Engineer: A helix tryptophan sits beside the strands and loops of this site on the HicB-like antitoxin domain-containing protein from Pannonibacter. The binder is a nanobody.

Target: MIRYVAFLHQDEGPGYGISFPDFPGCISAGDTLDEAIQMGTEALGFHTEVMREYGEVIPAPRDLDAILADESLAEWREGATFTHVPLIMDKGA

Starting nanobody: EVQLVESGGGLVQPGGSLRLSCAASGFLIGLYLMSWVRQAPGKGLEWIGFIDILGNTDYNPSLKSLVTISRDNSKNTLYLQMNSLRAEDTATYYCATSKGYSPSDLDYDYWGQGTTVTVSS

The predicted pose of the binder on its target:
């Protein structure tokens, strides 16, 4: 099962935001950590489905070491907790 | 190259309605959370609301009854419908988006140049 690094940022309140360095623009949120991860998993699946419909290439997952070494991501990862989220694709089979 | 271009601004009478457009190029708006922000003359930025990749919207509570955000993915265009406009709604209106999540609603990576709305009798 292919997994991508996700950034989790805590809101001012109890909520969390989730985003994906390998998928700029793929963002979701939840009131709890578990909800944010669940919503992020759904968003990742939907994001990749739309990418395929447009003929976009799904990027290979970067590992955490590569993410941490990429200085262009420094501001984005600031204050983040990291996790891995599986790509779950609805193939319509 | 990511570009956002707002249009549809202009002079409108108090109580009037206006629909702003934000044409995107270099990316697919259906893959991004898209936001509207405004800035009145001499004031700071004010968040209006967003539409996420699932189509869910959320709005600034003070503006919620006046605005509606929508999009047309086939035209790669974001919209802001504004109703019952008042002089205090005079501002430059921007669409914006980000690569990742930020706790600040005004910390966007990509901005349009803005379109100006003037509400005057």
């Amino acid at each position: 099962m292919i997994r991508y690094v996700a950034f989790l940022h805590q809101d001012e309140g109890p909520g969390y935001g989730i985003s994906f360095p390998d998928f700029p623009g793929c963002i979701s949120a939840g009131d709890t950590l578990d909800e944010a991860i669940q919503m992020g998993t759904e968003a990742l699946g939907f994001h990749t489905e739309v990418m395929r419909e447009y003929g976009e290439v799904i990027p290979a997952p970067r590992d955490l070491d590569a993410i941490l070494a990429d200085e262009s991501l420094a501001e984005w990862r600031e204050g983040a907790t990291f996790t891995h989220v599986p790509l779950i694709m609805d193939k319509g089979a | 190259e990511v570009q956002l271009v707002e249009s549809g601004g202009g002079l409108v009478q108090p109580g009037g309605s206006l629909r702003l457009s934000c044409a995107a190029s270099g990316f697919l708006i259906g893959l991004y959370l898209m936001s509207w922000v405004r800035q009145a003359p001499g004031k700071g930025l004010e968040w209006i609301g967003f539409i996420d990749i699932l189509g869910n919207t959320d709005y600034n509570p003070s503006l919620k009854s006046l605005v509606t955000i929508s999009r047309d993915n086939s035209k790669n265009t974001l919209y802001l419908q504004m109703n019952s406009l008042r002089a205090e709604d005079t501002a430059t209106y921007y669409c914006a988006t980000s690569k990742g999540y930020s706790p600040s609603d005004l910390d966007y990576d990509y901005w349009g140049q803005g379109t100006t709305v003037t509400v005057s009798s």

Analyst: Every structure here is a model, and every binding outcome a prediction drawn from it. Numbering runs sequentially along each chain, not by an antibody scheme. Substitutions are made in the template, the best nanobody so far.

Engineer: What does Ile29Phe+Gly100Leu do?

Analyst: Ile29 in CDR1 has no lasting target contact, and Gly100 in CDR3 grazes target Ser19, Ile27 and Trp76. The mutant is a better predicted binder and becomes the template. Leu100 packs against target Phe7, Ser19, Phe20, Pro21 and Trp76, while binder Leu33 gains a backbone hydrogen bond to target Gly25. Covering that hydrophobic patch may help, but Phe29, though still unengaged, could contribute indirectly.

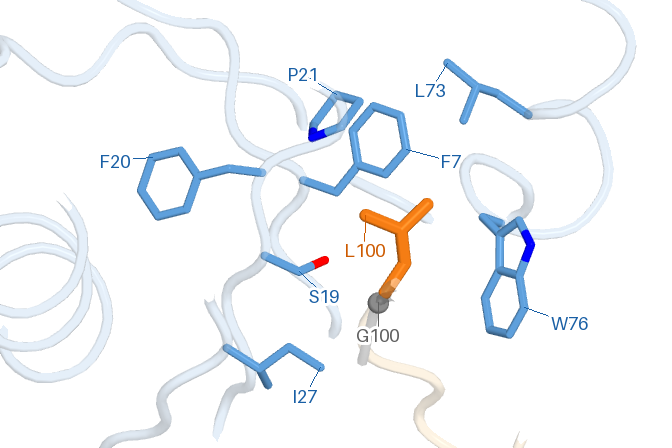
Gly100Leu, old residue gray and new orange, with target residues including Phe7, Pro21 and Trp76 in blue. The close-ups each come from a single predicted structure, whose polar contacts are dashed; the text goes by what most predictions agree on, which may be fewer bonds.

Engineer: And Tyr32Phe+Tyr101Asn?

Analyst: Tyr32 in CDR1 rests on target Pro24 and Gly25. Tyr101 in CDR3 lies against target His9, Gly17 and Ile27, hydrogen-bonding to Asp11 and Ser19. The pair is predicted to be damaging. Phe32 keeps its contacts, whereas Asn101 only brushes target Ile27 and Trp76, making the lost ring the likelier cause.

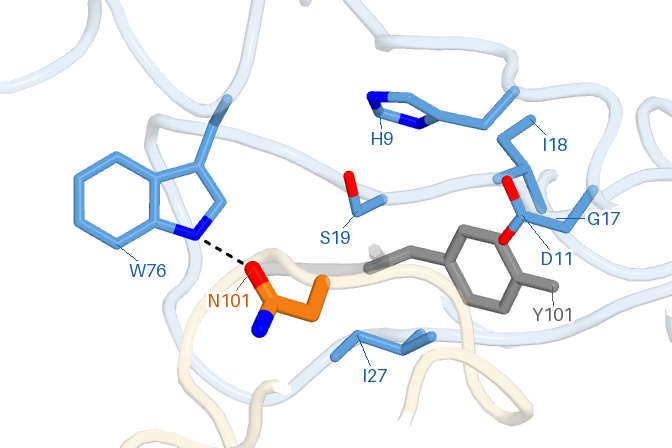
Tyr101Asn with target His9, Asp11 and Ile27.

Engineer: What about Gly30Ala+Asp107Ile?

Analyst: Gly30 in CDR1 skims target Tyr54, and Asp107 in CDR3 skims Trp76. This is computed to be favorable, and both substitutions carry forward. Ile107 packs against Trp76, Ala30 lightly meets target Phe46, Val50 and Tyr54, and binder Asp52 gains a hydrogen bond to target Ser28. A hydrocarbon plausibly suits the indole better than a carboxylate does, though neither substitution is isolated.

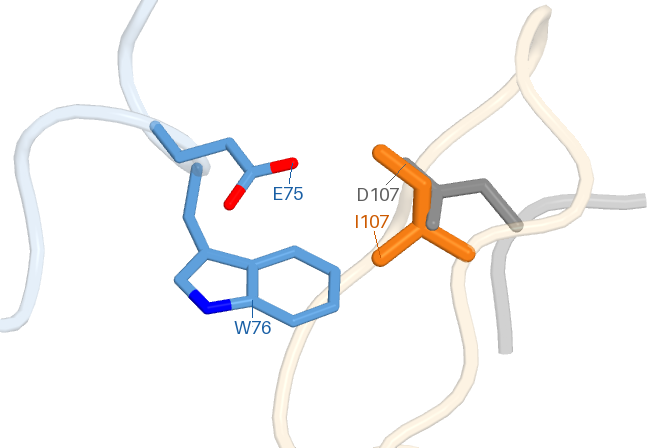
Asp107Ile with target Glu75 and Trp76.

Engineer: How does Asp52Ser fare?

Analyst: Asp52, in CDR2, makes that bond to target Ser28. Serine is predicted to be tolerated, without displacing the template. It loses the bond and just reaches target Ile27, suggesting the bond adds little.

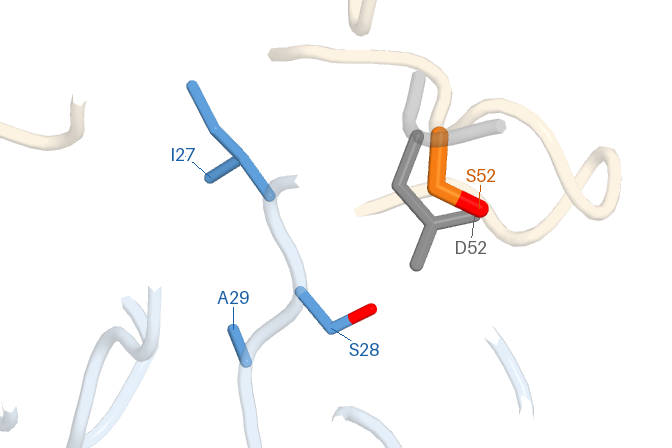
Asp52Ser with target Ile27, Ser28 and Ala29.

Engineer: And Phe50Val+Leu100Phe?

Analyst: Phe50 in CDR2 grazes target Ala29, and Leu100 covers the Phe7 patch. This mutant is expected to be a weaker binder. Phe100 trades target Phe7 for Leu73, and binder Leu31, Leu33 and Asp52 lose hydrogen bonds. The larger ring may shift the binder, although Val50 could also be responsible.

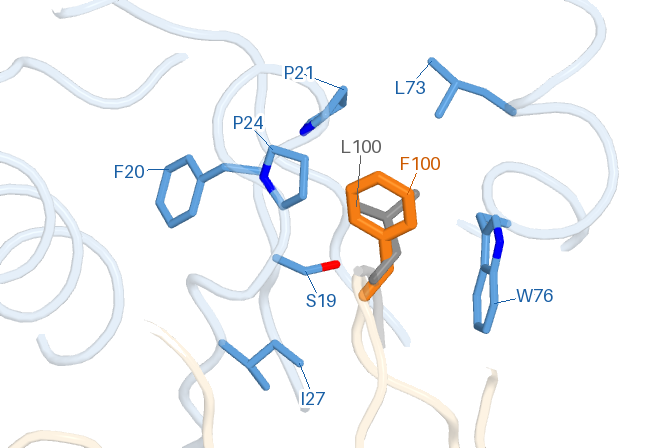
Leu100Phe with target Pro21, Leu73 and Trp76.

Engineer: What happens with Tyr101Glu?

Analyst: The tyrosine spans target His9, Gly17 and Ile27 and bonds to Asp11. Replacing it is computed to be unfavorable. Only the backbone hydrogen bond to target Ser19 survives. Lost ring packing probably matters, and the new acid may repel Asp11.

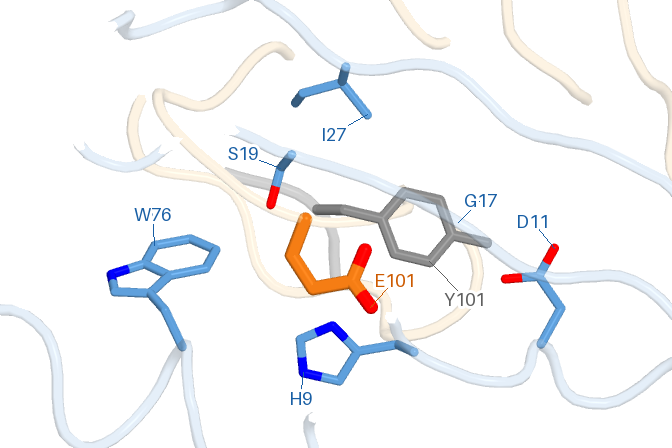
Tyr101Glu with target His9, Asp11 and Ser19.

Engineer: And Leu100Val?

Analyst: Leucine touches target Phe7, Ser19, Phe20, Pro21 and Trp76. Valine gives a poorer predicted binder. It retains only Phe7 and Trp76, and its branching next to the backbone may fit awkwardly here.

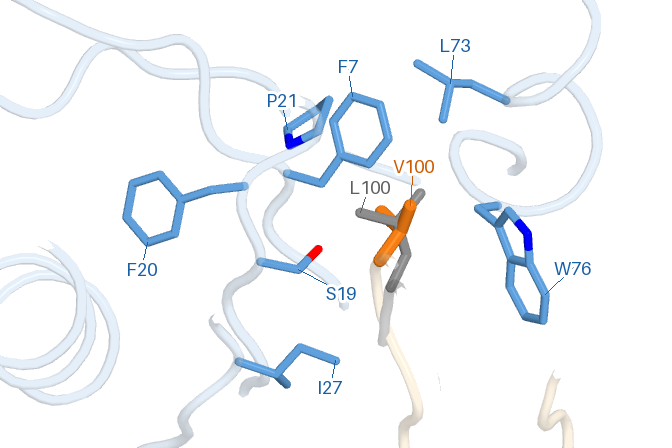
Leu100Val with target Phe7, Phe20 and Trp76.

Engineer: What about Leu28Ile+Leu100Gly?

Analyst: Leu28 in CDR1 lies against target Tyr54 and Glu56, and Leu100 against the Phe7 patch. The pair is predicted to be tolerated, and the template stays. Ile28 keeps those partners, while Gly100 gives up the packing. Unless Ile28 compensates, leucine at 100 is dispensable, so valine's penalty may reflect shape more than lost contact.

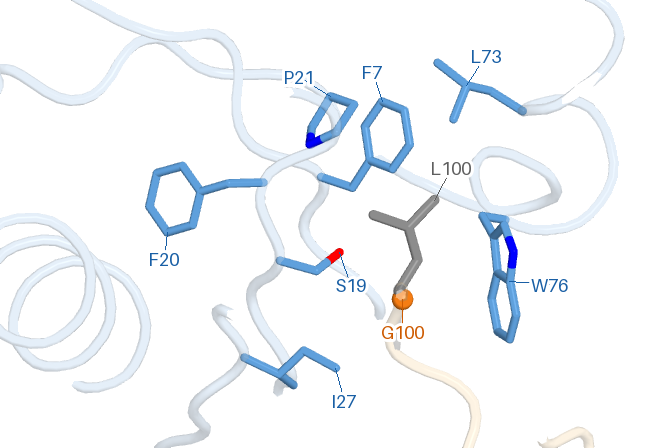
Leu100Gly with target Phe7, Ser19 and Trp76.

Engineer: How about Leu31Ile+Leu100Ile?

Analyst: Leu31 in CDR1 meets the target helix at His47, Val50 and Met51, and Leu100 sits as before. Together the substitutions are predicted to be damaging. Ile31 loses Met51, and Ile100 loses target Ser19 and Phe20. Branching near the backbone may suit neither position, but the effects cannot be separated.

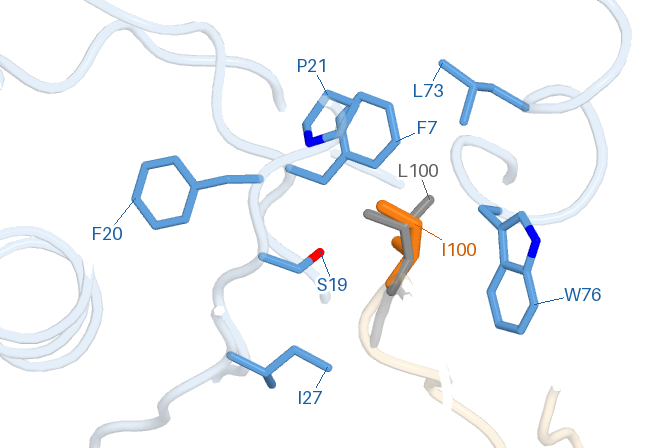
Leu100Ile with target Phe7, Ser19 and Phe20.

Engineer: And Leu31Thr+Ser98Val?

Analyst: Leu31 has those helix contacts, while Ser98 in CDR3 brushes target Gly25, Ile27 and Trp76. The mutant is expected to be a far weaker binder. Val98 packs against Ile27, but Thr31 misses target Met51, and binder Leu54 leaves target Glu42 and Ala43. A short polar residue may serve the helix poorly, or Val98 may disturb the fit.

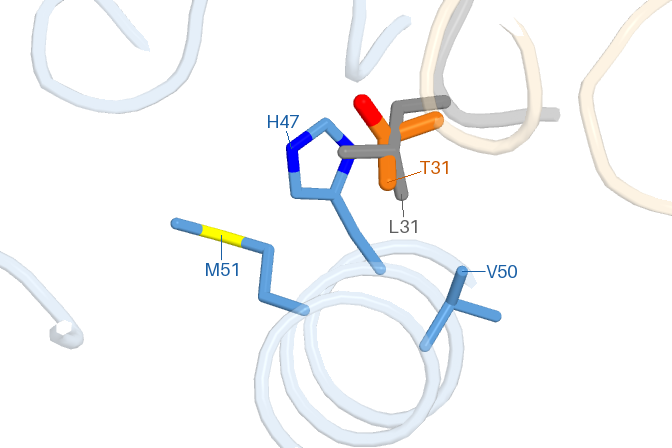
Leu31Thr with target His47, Val50 and Met51.

Engineer: What does Asp105Arg do?

Analyst: Asp105 in CDR3 has no consistent target partner. Arginine is predicted to be advantageous and joins the template. It forms a salt bridge with target Asp11, so its reach and opposite charge probably explain the gain.

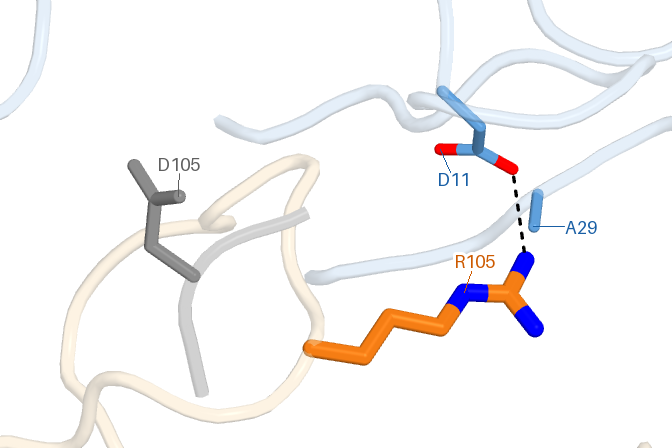
Asp105Arg with target Asp11 and Ala29, the old binder overlaid on the new pose.

Engineer: And Tyr32Gln?

Analyst: Tyr32 covers target Pro24 and Gly25. Glutamine is computed to be highly unfavorable. The mutant cannot be placed reliably on the target, so its contacts are unknown. Since phenylalanine preserves the packing, this loop probably favors a flat ring.

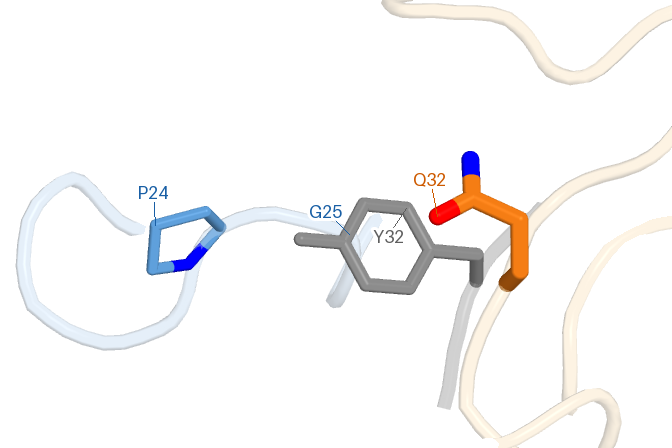
Tyr32Gln with target Pro24 and Gly25.

Engineer: What about Lys99Trp?

Analyst: Lys99 in CDR3 leans on target Pro24 and bonds backbone to backbone with Gly25. The mutant is a poorer predicted binder. Tryptophan keeps these interactions, so the contacts do not explain the decline.

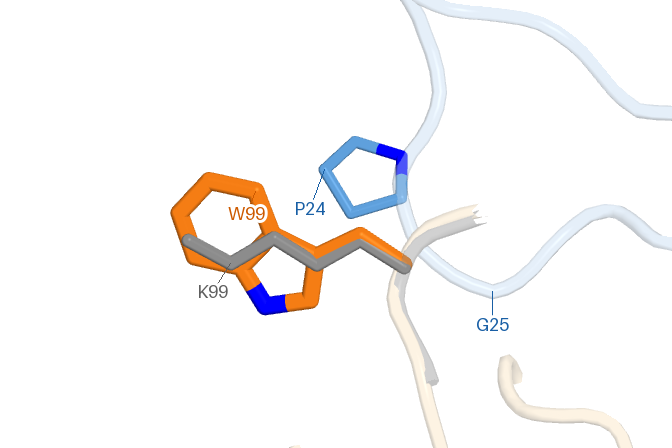
Lys99Trp with target Pro24 and Gly25.

Engineer: How does Leu33Asn fare?

Analyst: Leu33 in CDR1 packs against target Ile27 and shares a backbone hydrogen bond with Gly25. Asparagine is predicted to be severely damaging. It retains those contacts and even adds a hydrogen bond to the Ile27 backbone. Contacts alone give no explanation, but stripping water from a polar amide may cost more than the bond repays.

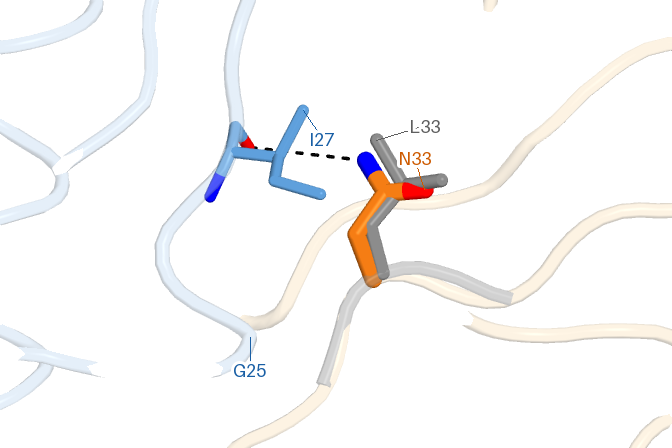
Leu33Asn with target Gly25 and Ile27.

Engineer: And Tyr101Phe+Arg105Tyr?

Analyst: Both old residues engage target Asp11, by hydrogen bond and salt bridge respectively. The pair is computed to be neutral, leaving the template unchanged. Phe101 preserves the ring packing, Tyr105 hydrogen-bonds to Asp11, and binder Pro103 gains a backbone bond with target Glu12. These new interactions may offset the lost ones.

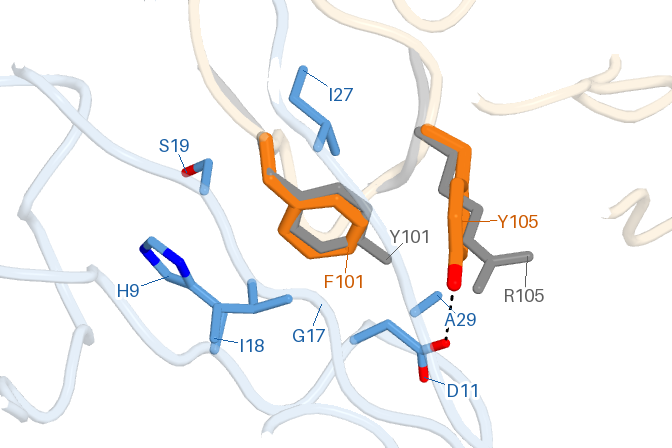
Tyr101Phe+Arg105Tyr with target His9, Asp11 and Ile27.

Engineer: What about Leu28Val+Ser104Pro?

Analyst: Leu28 contacts target Tyr54 and Glu56, and Ser104 in CDR3 grazes Glu12. A weaker binder is expected. Val28 loses Glu56, and Pro104 only skims target Asp11. Either the shorter side chain or a stiffened loop could be responsible.

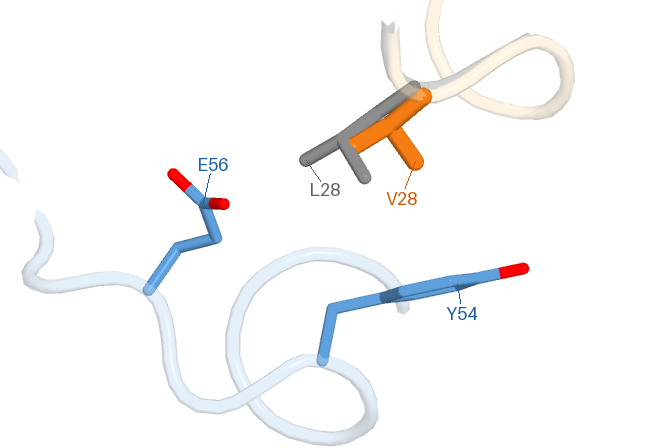
Leu28Val with target Tyr54 and Glu56.

Engineer: Which design ranks highest overall?

Analyst: The template carrying Ile29Phe+Gly30Ala+Gly100Leu+Asp105Arg+Asp107Ile. It is a far better predicted binder than the start, with a confidently modeled interface.

Its sequence: EVQLVESGGGLVQPGGSLRLSCAASGFLFALYLMSWVRQAPGKGLEWIGFIDILGNTDYNPSLKSLVTISRDNSKNTLYLQMNSLRAEDTATYYCATSKLYSPSRLIYDYWGQGTTVTVSS

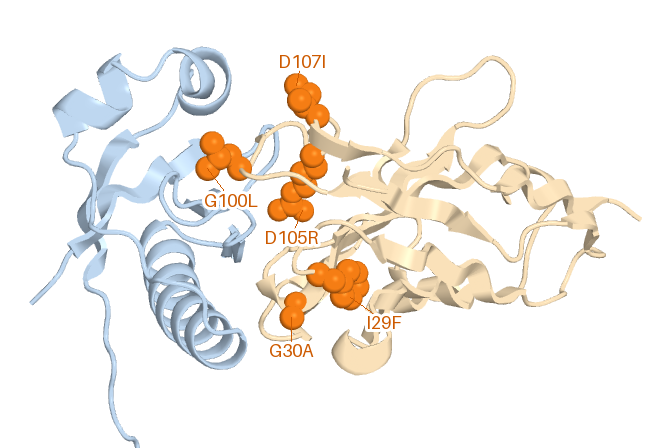
The final complex, target pale blue and binder pale orange, with side chains that differ from the start as orange spheres.

Engineer: So what does this target want from a binder?

Analyst: The predictions favor aromatic rings at binder position 32, over target Pro24 and Gly25, and at 101, against target His9, Gly17 and Ile27. They favor leucine at 33 beside Ile27 and, on evidence from paired substitutions, leucine at 31 on the helix and isoleucine at 107 on target Trp76. Target Asp11 is well served by arginine at 105, or by tyrosine there alongside Phe101. Leucine suits position 100, though glycine is tolerated alongside Ile28.

They disfavor glutamine at 32, asparagine at 33, an acid at 101, tryptophan at 99 and valine at 100, and possibly isoleucine or phenylalanine there too. Matching the shape and polarity of each patch appears to matter more than adding a hydrogen bond.